# Editing an antibody Fv against a bacterial N-acetyltransferase

Target, a bacterial N-acetyltransferase or one domain of it: MEIKRGDYWLTDQKEKMDLSVIHSLLTSVYWAEGRSFETVKLSVENSYCLALFHKTQQIGFARVITDYCTLAYLCDVFILPQFQGQGLGKWLIQNVLNSDRLKAVQKFMLATGDAHGLYAQFGFGRLKHPEIYMELKK

Starting Fv: VH: EVQLQQSGAELVRAGSSVKMSCKASGYELTGRPINWVKQRPGQGLEWIGYIHPYDGSAKYNEKFKGKTTLTVDKSSSTAYMQLRSLTSEDSAVYFCARFPELGIGPNDDYWGQGTTLTVSS VL: DISMTQGTSSLSARLGDRVTISCRASQDIFPFLNWYQQKPDGTVSLLIYYAPVLQSGVPSRFSGSGSGTDYSLTISTLEQEDIATYFCQQLRRSPYTFGGGTKLEIK

This is the structural model for those sequences.
């Protein structure tokens, strides 16, 4: 998939993604700090990903952990701040949710610290039953 | 808008402990780390660490491990920093702050007004 | 640890001057460079983040530039309220280190 809007374009073709840029930018945030290049590479290989470019520069990214047919977990979403405020975030998320690869998925989940208003525009809401979810930290 | 309101100035004796607070107003203290920064009189800024308000996980500058403990009370939207075994080197202004973070939404980052700690001998 | 060096600890300029404050990192931190202003009363606020991005509400006379290890904060036309100390900070990797600060004064 490749979709254009002026000098901006989206691709899900992993060979066009800049793993070094993805690694460098992700490891600046607390949830991904210390993540190795090999972990980033494997996570990209084993997930559905969408990359955002301006001309030849990768400026944004989104990753979906999924089996393509039941559940999708949206994570590792960013756009470089100098490119924000132009509707590119909404465009990125819209194209993740509307991807033909994910059309069979029945449930999308995510965690966000500060973007609830943005994701609510796409129909994300709070968990109806948060009490049934459990986690194990190793 | 989000504001970080810090507790008032403290005068404490050397060897004791102090606990200062940083309360978020306008929003619940969730979603992004609260950072703490030290500034000695007439000097620069030094990062102490952060605490994530949702799960209480913390990361410390190695220089401040053993000196500081960061905690959070999610129900009151308040982060805390405790300093132990106080010396004159701990006399400083301490800030809490939210730093810019890579993401998809706007950055509304704030610094608290600072808490002045004076350690007397 | 990534060390941050500001080229001068103090700088004097006249009202209306173009002022540039430099900051150097010990390794590549692009784009994770912020600029903060500390007013004489001690108040700290964000001016510029992620190298060139102007924080909301900050006057357009402020701008940030740079990449790799070398960064600059520019005030195009110095005003009285710009008298402050300016700090750079890297967010590339913890510990999140600050430059030593540049105190800006009126000649």

The site included a helical stretch at S24–S28, the adjoining loop carrying Y30 and E33, and a largely nonpolar patch around V77, I79, I93 and L118. P81, Q82, Q84, D114 and K137 offered further loop contacts. Antibody residues are prefixed VH or VL, and unprefixed residues belong to the target. Numbering is sequential along each chain.

Every structure and binding outcome described here was computed rather than measured. Each candidate was built on and compared with the baseline, the best design up to that point.

## VH L102V with VL F32Y, Y50L and L91F

The interaction made by this candidate was predicted to lose much of the starting design's strength, and the edits were dropped. Beforehand, VH L102 had packed against L25 and F78, VL F32 against S24, L25 and S28, and VL Y50 against P81, while VL L91 grazed S28. The candidate could not be placed reliably on the target, so its contacts could not identify a cause.

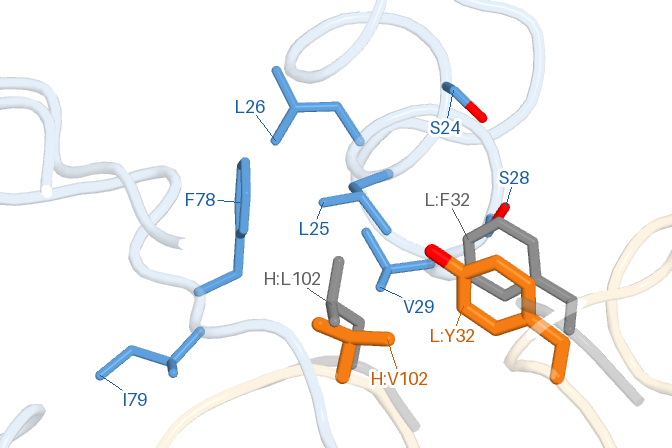
VH L102V and VL F32Y near target L25, S28 and F78, with old side chains gray, new ones orange and target residues blue. Throughout, dashed lines are the polar contacts of just the one model drawn; some don't hold up in repeat predictions, and the text doesn't count them.

## VH H52L and G105E with VL S94T

Applied together, these edits yielded a tighter predicted binder, which became the baseline. VH L52 gave up the histidine's hydrogen bond to Y30 but still packed against it. VH E105 reached L118, presumably through its aliphatic stem, where glycine had only brushed Q84. VL T94 kept the hydrogen bond to E33 and added packing, as its extra methyl group might allow. Nearby, VH I104 gained contact with I79 and VH P106 with Q84. Broader packing plausibly outweighed small losses elsewhere, although no edit was isolated.

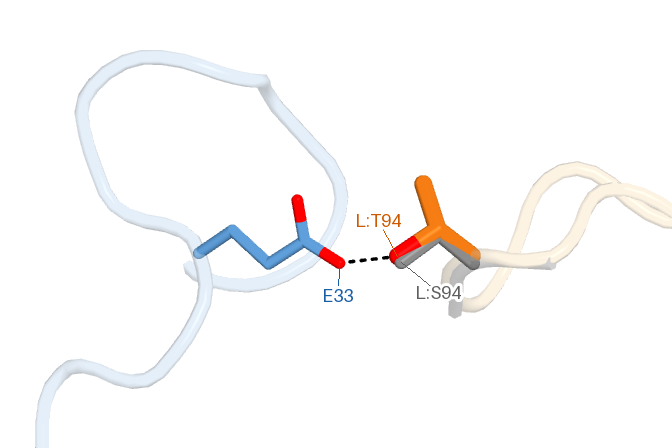
VL S94T beside target E33.

## VH T30K, G31T and P106H with VL F32T

This combination seemed to leave predicted affinity intact and was not retained. VH K30 made no lasting contact. VH T31 packed on G113 and hydrogen-bonded to its backbone, but lacked the glycine's bond to Y30. VH H106 exchanged packing on Q84 and G85 for a backbone hydrogen bond to Q84, and the small VL T32 lost the packing on L25 and S28. Gains and losses may have cancelled.

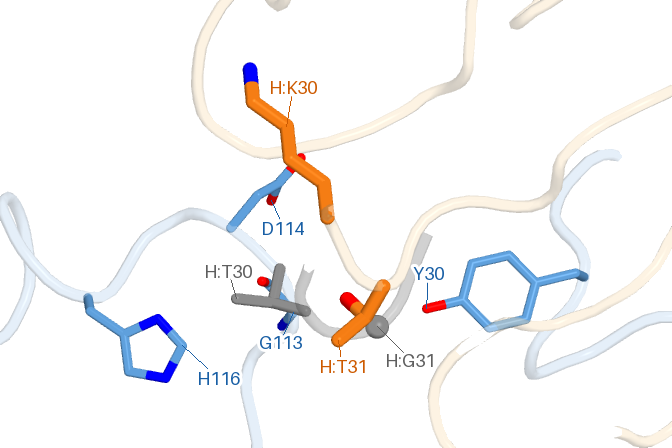
VH G31T and T30K near target Y30, G113 and D114.

## VH I104N and E105L with VL Y49I

Once these edits were introduced, the Fv became a far weaker binder in the model, and the baseline stood. VH I104 had nestled among V77, I79, G89, I93 and L118, whereas asparagine only skimmed Q84 and D114. VH G103 also lost its hydrogen bonds to I79 and Q84. VH L105 still packed on L118, but VL I49 scarcely reached P81, against which the tyrosine had rested. The likeliest explanation was that a polar amide suited the nonpolar pocket poorly, unseating CDR-H3.

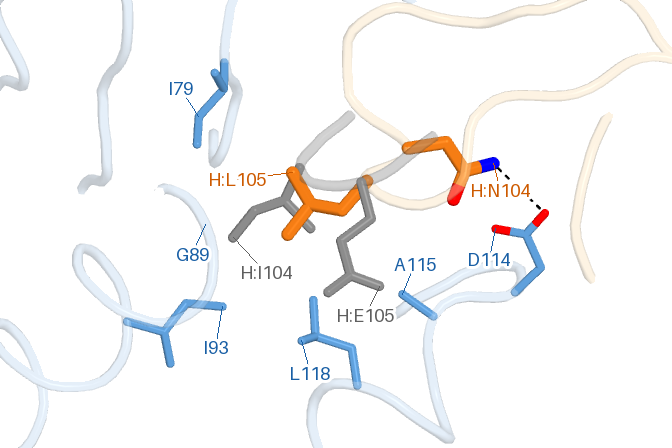
VH I104N and E105L near target I79, I93, D114 and L118, with the old binder superimposed on the new pose.

## VH E28G, L29V and I34L with VL P52N

This candidate was predicted to bind the target more tightly than the baseline and replaced it. In CDR-L2, VL N52 hydrogen-bonded to Q82, which proline had hardly met; two amides are well suited to such pairing. None of the new CDR-H1 residues held a target contact, and VH E28 had only grazed R126. The hydrogen bond was the visible gain, though effects on loop shape could have contributed.

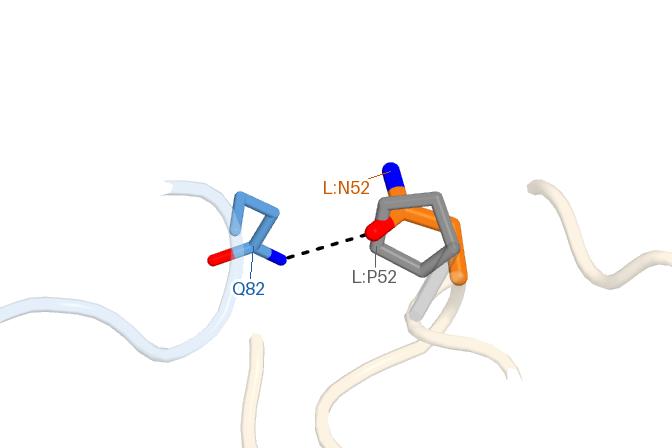
VL P52N beside target Q82.

## VH R32L with VL Y49K and R92K

The modelled interaction kept the strength of the baseline, and the edits were set aside. VH L32 lost the salt bridge to D114 but packed on both G113 and D114. VL K49 lost contact with P81, and VL K92 lacked the arginine's hydrogen bonds to T27 and the S24 backbone. These contacts therefore appeared dispensable in this combination.

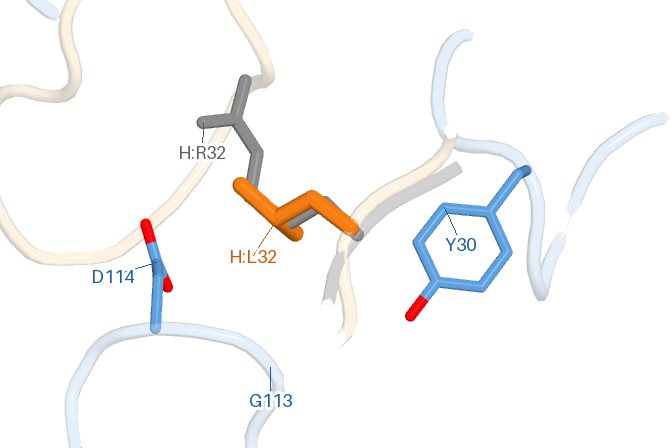
VH R32L near target Y30, G113 and D114.

## VH Y54M with VL F32L and R92Y

These edits yielded a predicted binder equivalent to the baseline and were not carried forward. VH M54 lost a marginal contact with Y30, and VL L32 only brushed L25 and S28. VL Y92 packed on S24 in place of the arginine's hydrogen bonds. New packing by VL F30 on S24, and by VL Y50 on L80 and Q82, may have compensated.

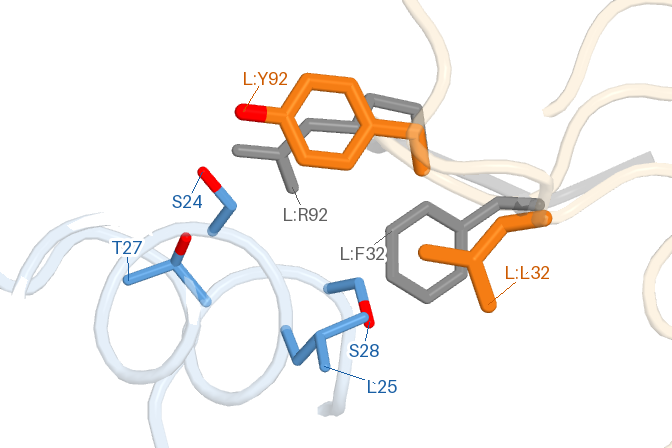
VL R92Y and F32L along target S24, L25, T27 and S28.

## VH S57E and N107S with VL L91S

This set seemed to enhance predicted affinity and became the baseline. VH S57 had made no stable contact, but the longer, negatively charged glutamate formed a salt bridge with K137, which VH D55 also engaged. VH S107 and VL S91 remained at the margins of D114 and S28, respectively, while VH P106 gained packing on G85. The added charge pair was the most plausible contributor, although it was not tested alone.

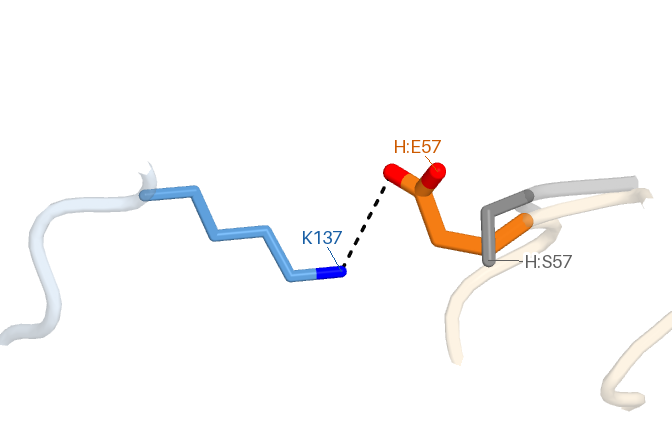
VH S57E beside target K137.

## VH P53L, Y54R and A58T

With these CDR-H2 edits, the Fv was predicted to be neither a tighter nor a weaker binder, and the baseline was kept. VH R54 hydrogen-bonded to Y30, where the tyrosine had held no contact; VH L53 and T58, like their predecessors, did not engage the target. The new bond may have been offset by loss of the salt bridges from VH D55 to K137 and from VH K59 to E33.

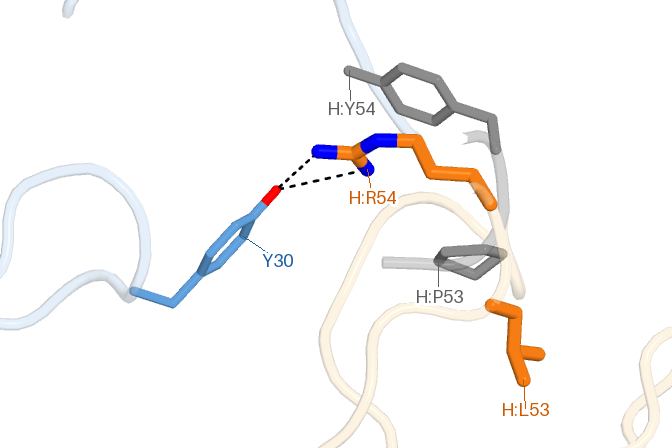
VH Y54R and P53L near target Y30.

## VH T30I, E101Q and I104V with VL T94S

The computed complex held together as tightly as that of the baseline, which stayed in place. VH V104 retained V77 and L118 but no longer reached I79, G89 or I93. VH Q101 added packing on V29 to that on Y30, VH I30 made no lasting contact, and VL S94 kept its hydrogen bonds to E33 without the packing. The contrast with VH I104N suggested that nonpolar character mattered more than completely filling the pocket.

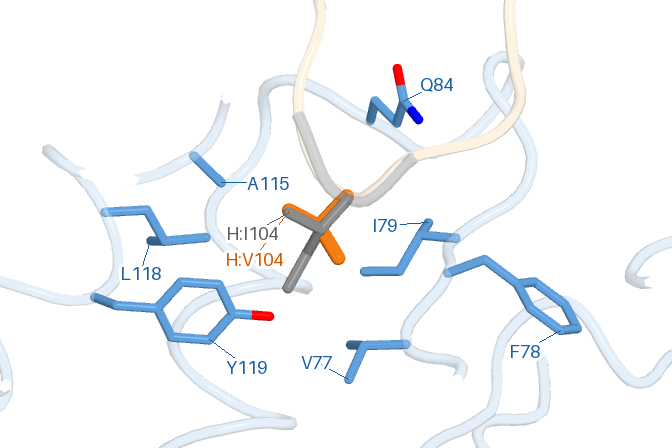
VH I104V among target V77, I79, L118 and Y119.

## VH E57G and P106Y with VL F32Y and R92Y

The predicted interaction lost a great deal of strength, and the candidate was discarded. VH G57 removed a salt bridge to K137, and VH Y106 traded packing on Q84 and G85 for a backbone hydrogen bond to Q84. VL Y32 kept its packing and added hydrogen bonds to S28 and the L25 backbone, while VL Y92 packed on S28 instead of bonding to S24 and T27. Since VL R92Y and a ring at VH 106 had been tolerated earlier, suspicion fell on VH E57G and VL F32Y. The latter had also featured in the first candidate, but its contacts here suggested no defect.

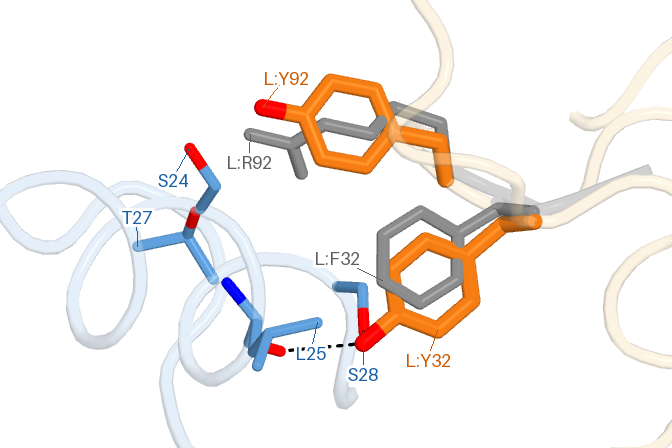
VL F32Y and R92Y along target S24, L25, T27 and S28.

## VH R32K, L52I and E105D with VL R92S

Together, these edits yielded a much looser predicted binder and were dropped. VH K32 packed on D114 without a salt bridge, VH I52 still met Y30, and the shorter VH D105 no longer packed on L118. VL S92 lost the hydrogen bonds to S24 and T27, and VH D55 lost its bridge to K137. Several of these losses had been tolerated before, so their accumulation, or a carboxylate held closer to the nonpolar patch, may have been responsible.

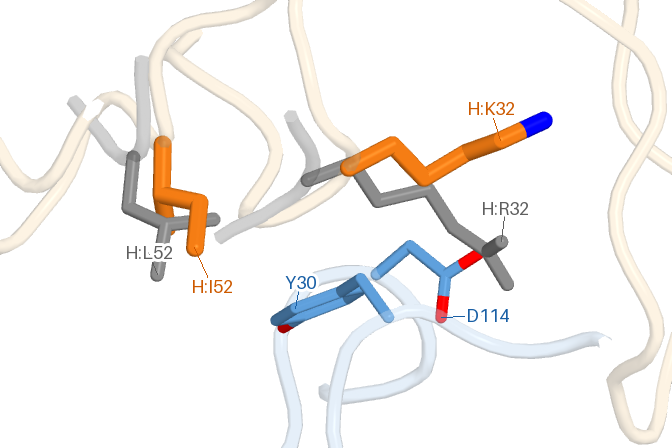
VH R32K and L52I near target Y30 and D114.

## VH P53L and Y54R with VL A51T

These edits appeared to leave modelled affinity unchanged and were not adopted. VH R54 again hydrogen-bonded to Y30, while VH L53 and VL T51 stayed out of contact. VH D55 again lost its bridge to K137, and VH R32 its packing on D114. The recurrence suggested that this CDR-H2 pair merely exchanged one polar contact for another.

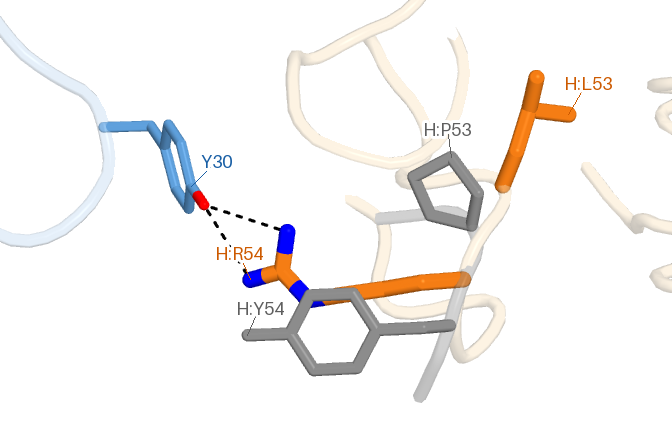
VH Y54R and P53L beside target Y30.

## VH G31N, P33L, L52M and S107T

Once these edits were made, the Fv became a weaker predicted binder, and the baseline was retained. VH N31 packed on G113, which glycine had only grazed. VH L33 and M52 preserved packing on Y30, and VH T107 remained marginal to D114. However, VH D55 and E57 both lost their salt bridges to K137, with VH D55 bonding to Y30 instead. The altered side chains around Y30 may have shifted CDR-H2 away from the lysine.

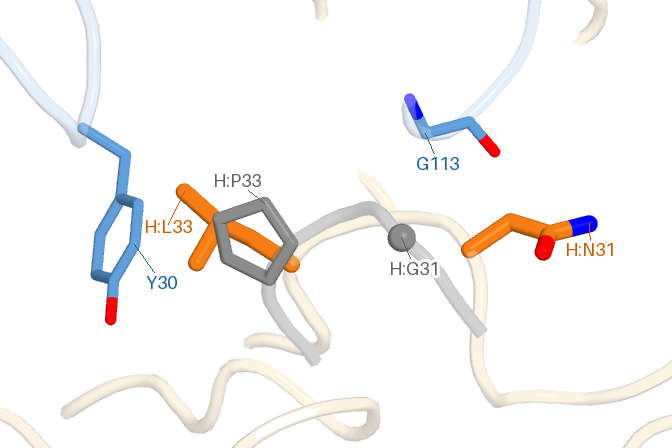
VH G31N and P33L near target Y30 and G113.

## The resulting design

The best design carried VH E28G, L29V, I34L, H52L, S57E, G105E and N107S with VL P52N, L91S and S94T. It was predicted to bind far better than the starting Fv, with a confidently modelled interface.

Final Fv: VH: EVQLQQSGAELVRAGSSVKMSCKASGYGVTGRPLNWVKQRPGQGLEWIGYILPYDGEAKYNEKFKGKTTLTVDKSSSTAYMQLRSLTSEDSAVYFCARFPELGIEPSDDYWGQGTTLTVSS VL: DISMTQGTSSLSARLGDRVTISCRASQDIFPFLNWYQQKPDGTVSLLIYYANVLQSGVPSRFSGSGSGTDYSLTISTLEQEDIATYFCQQSRRTPYTFGGGTKLEIK

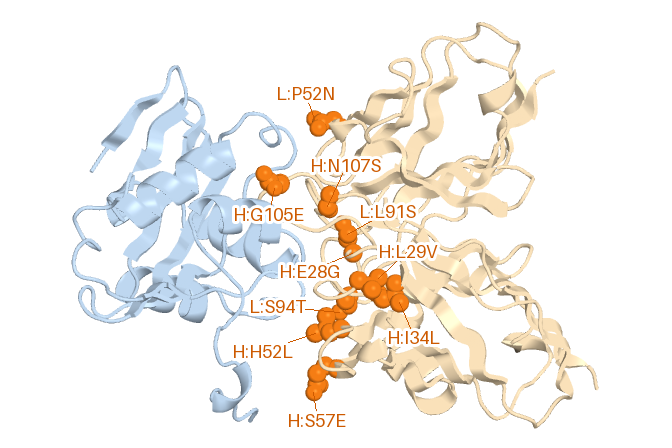
The final complex, with the target pale blue, the binder pale orange and side chains differing from the start shown as orange spheres.

## What the predictions favor at this site

The predictions favored a CDR-H3 anchored by nonpolar side chains: isoleucine or valine at VH 104 against V77 and L118, and leucine at VH 102 against L25, V29 and F78. Between them, VH G103 supplied backbone hydrogen bonds to I79 and Q84, and glutamate at VH 105 was long enough to pack on L118.

Around this core, the favored design enclosed Y30 with VH P33, Y50 and L52 and presented acidic residues to K137, notably at VH 57. It also offered Q82 an amide at VL 52 and E33 a hydroxyl at VL 94. VH 32 and VL 92 accepted some quite different replacements.

The results argued against a polar residue at VH 104 and against giving up the VH E57 salt bridge, and more tentatively against aspartate at VH 105 or tyrosine at VL 32. Because every candidate combined several edits, these preferences remained inferences, and added hydrogen bonds did not by themselves ensure tighter predicted binding.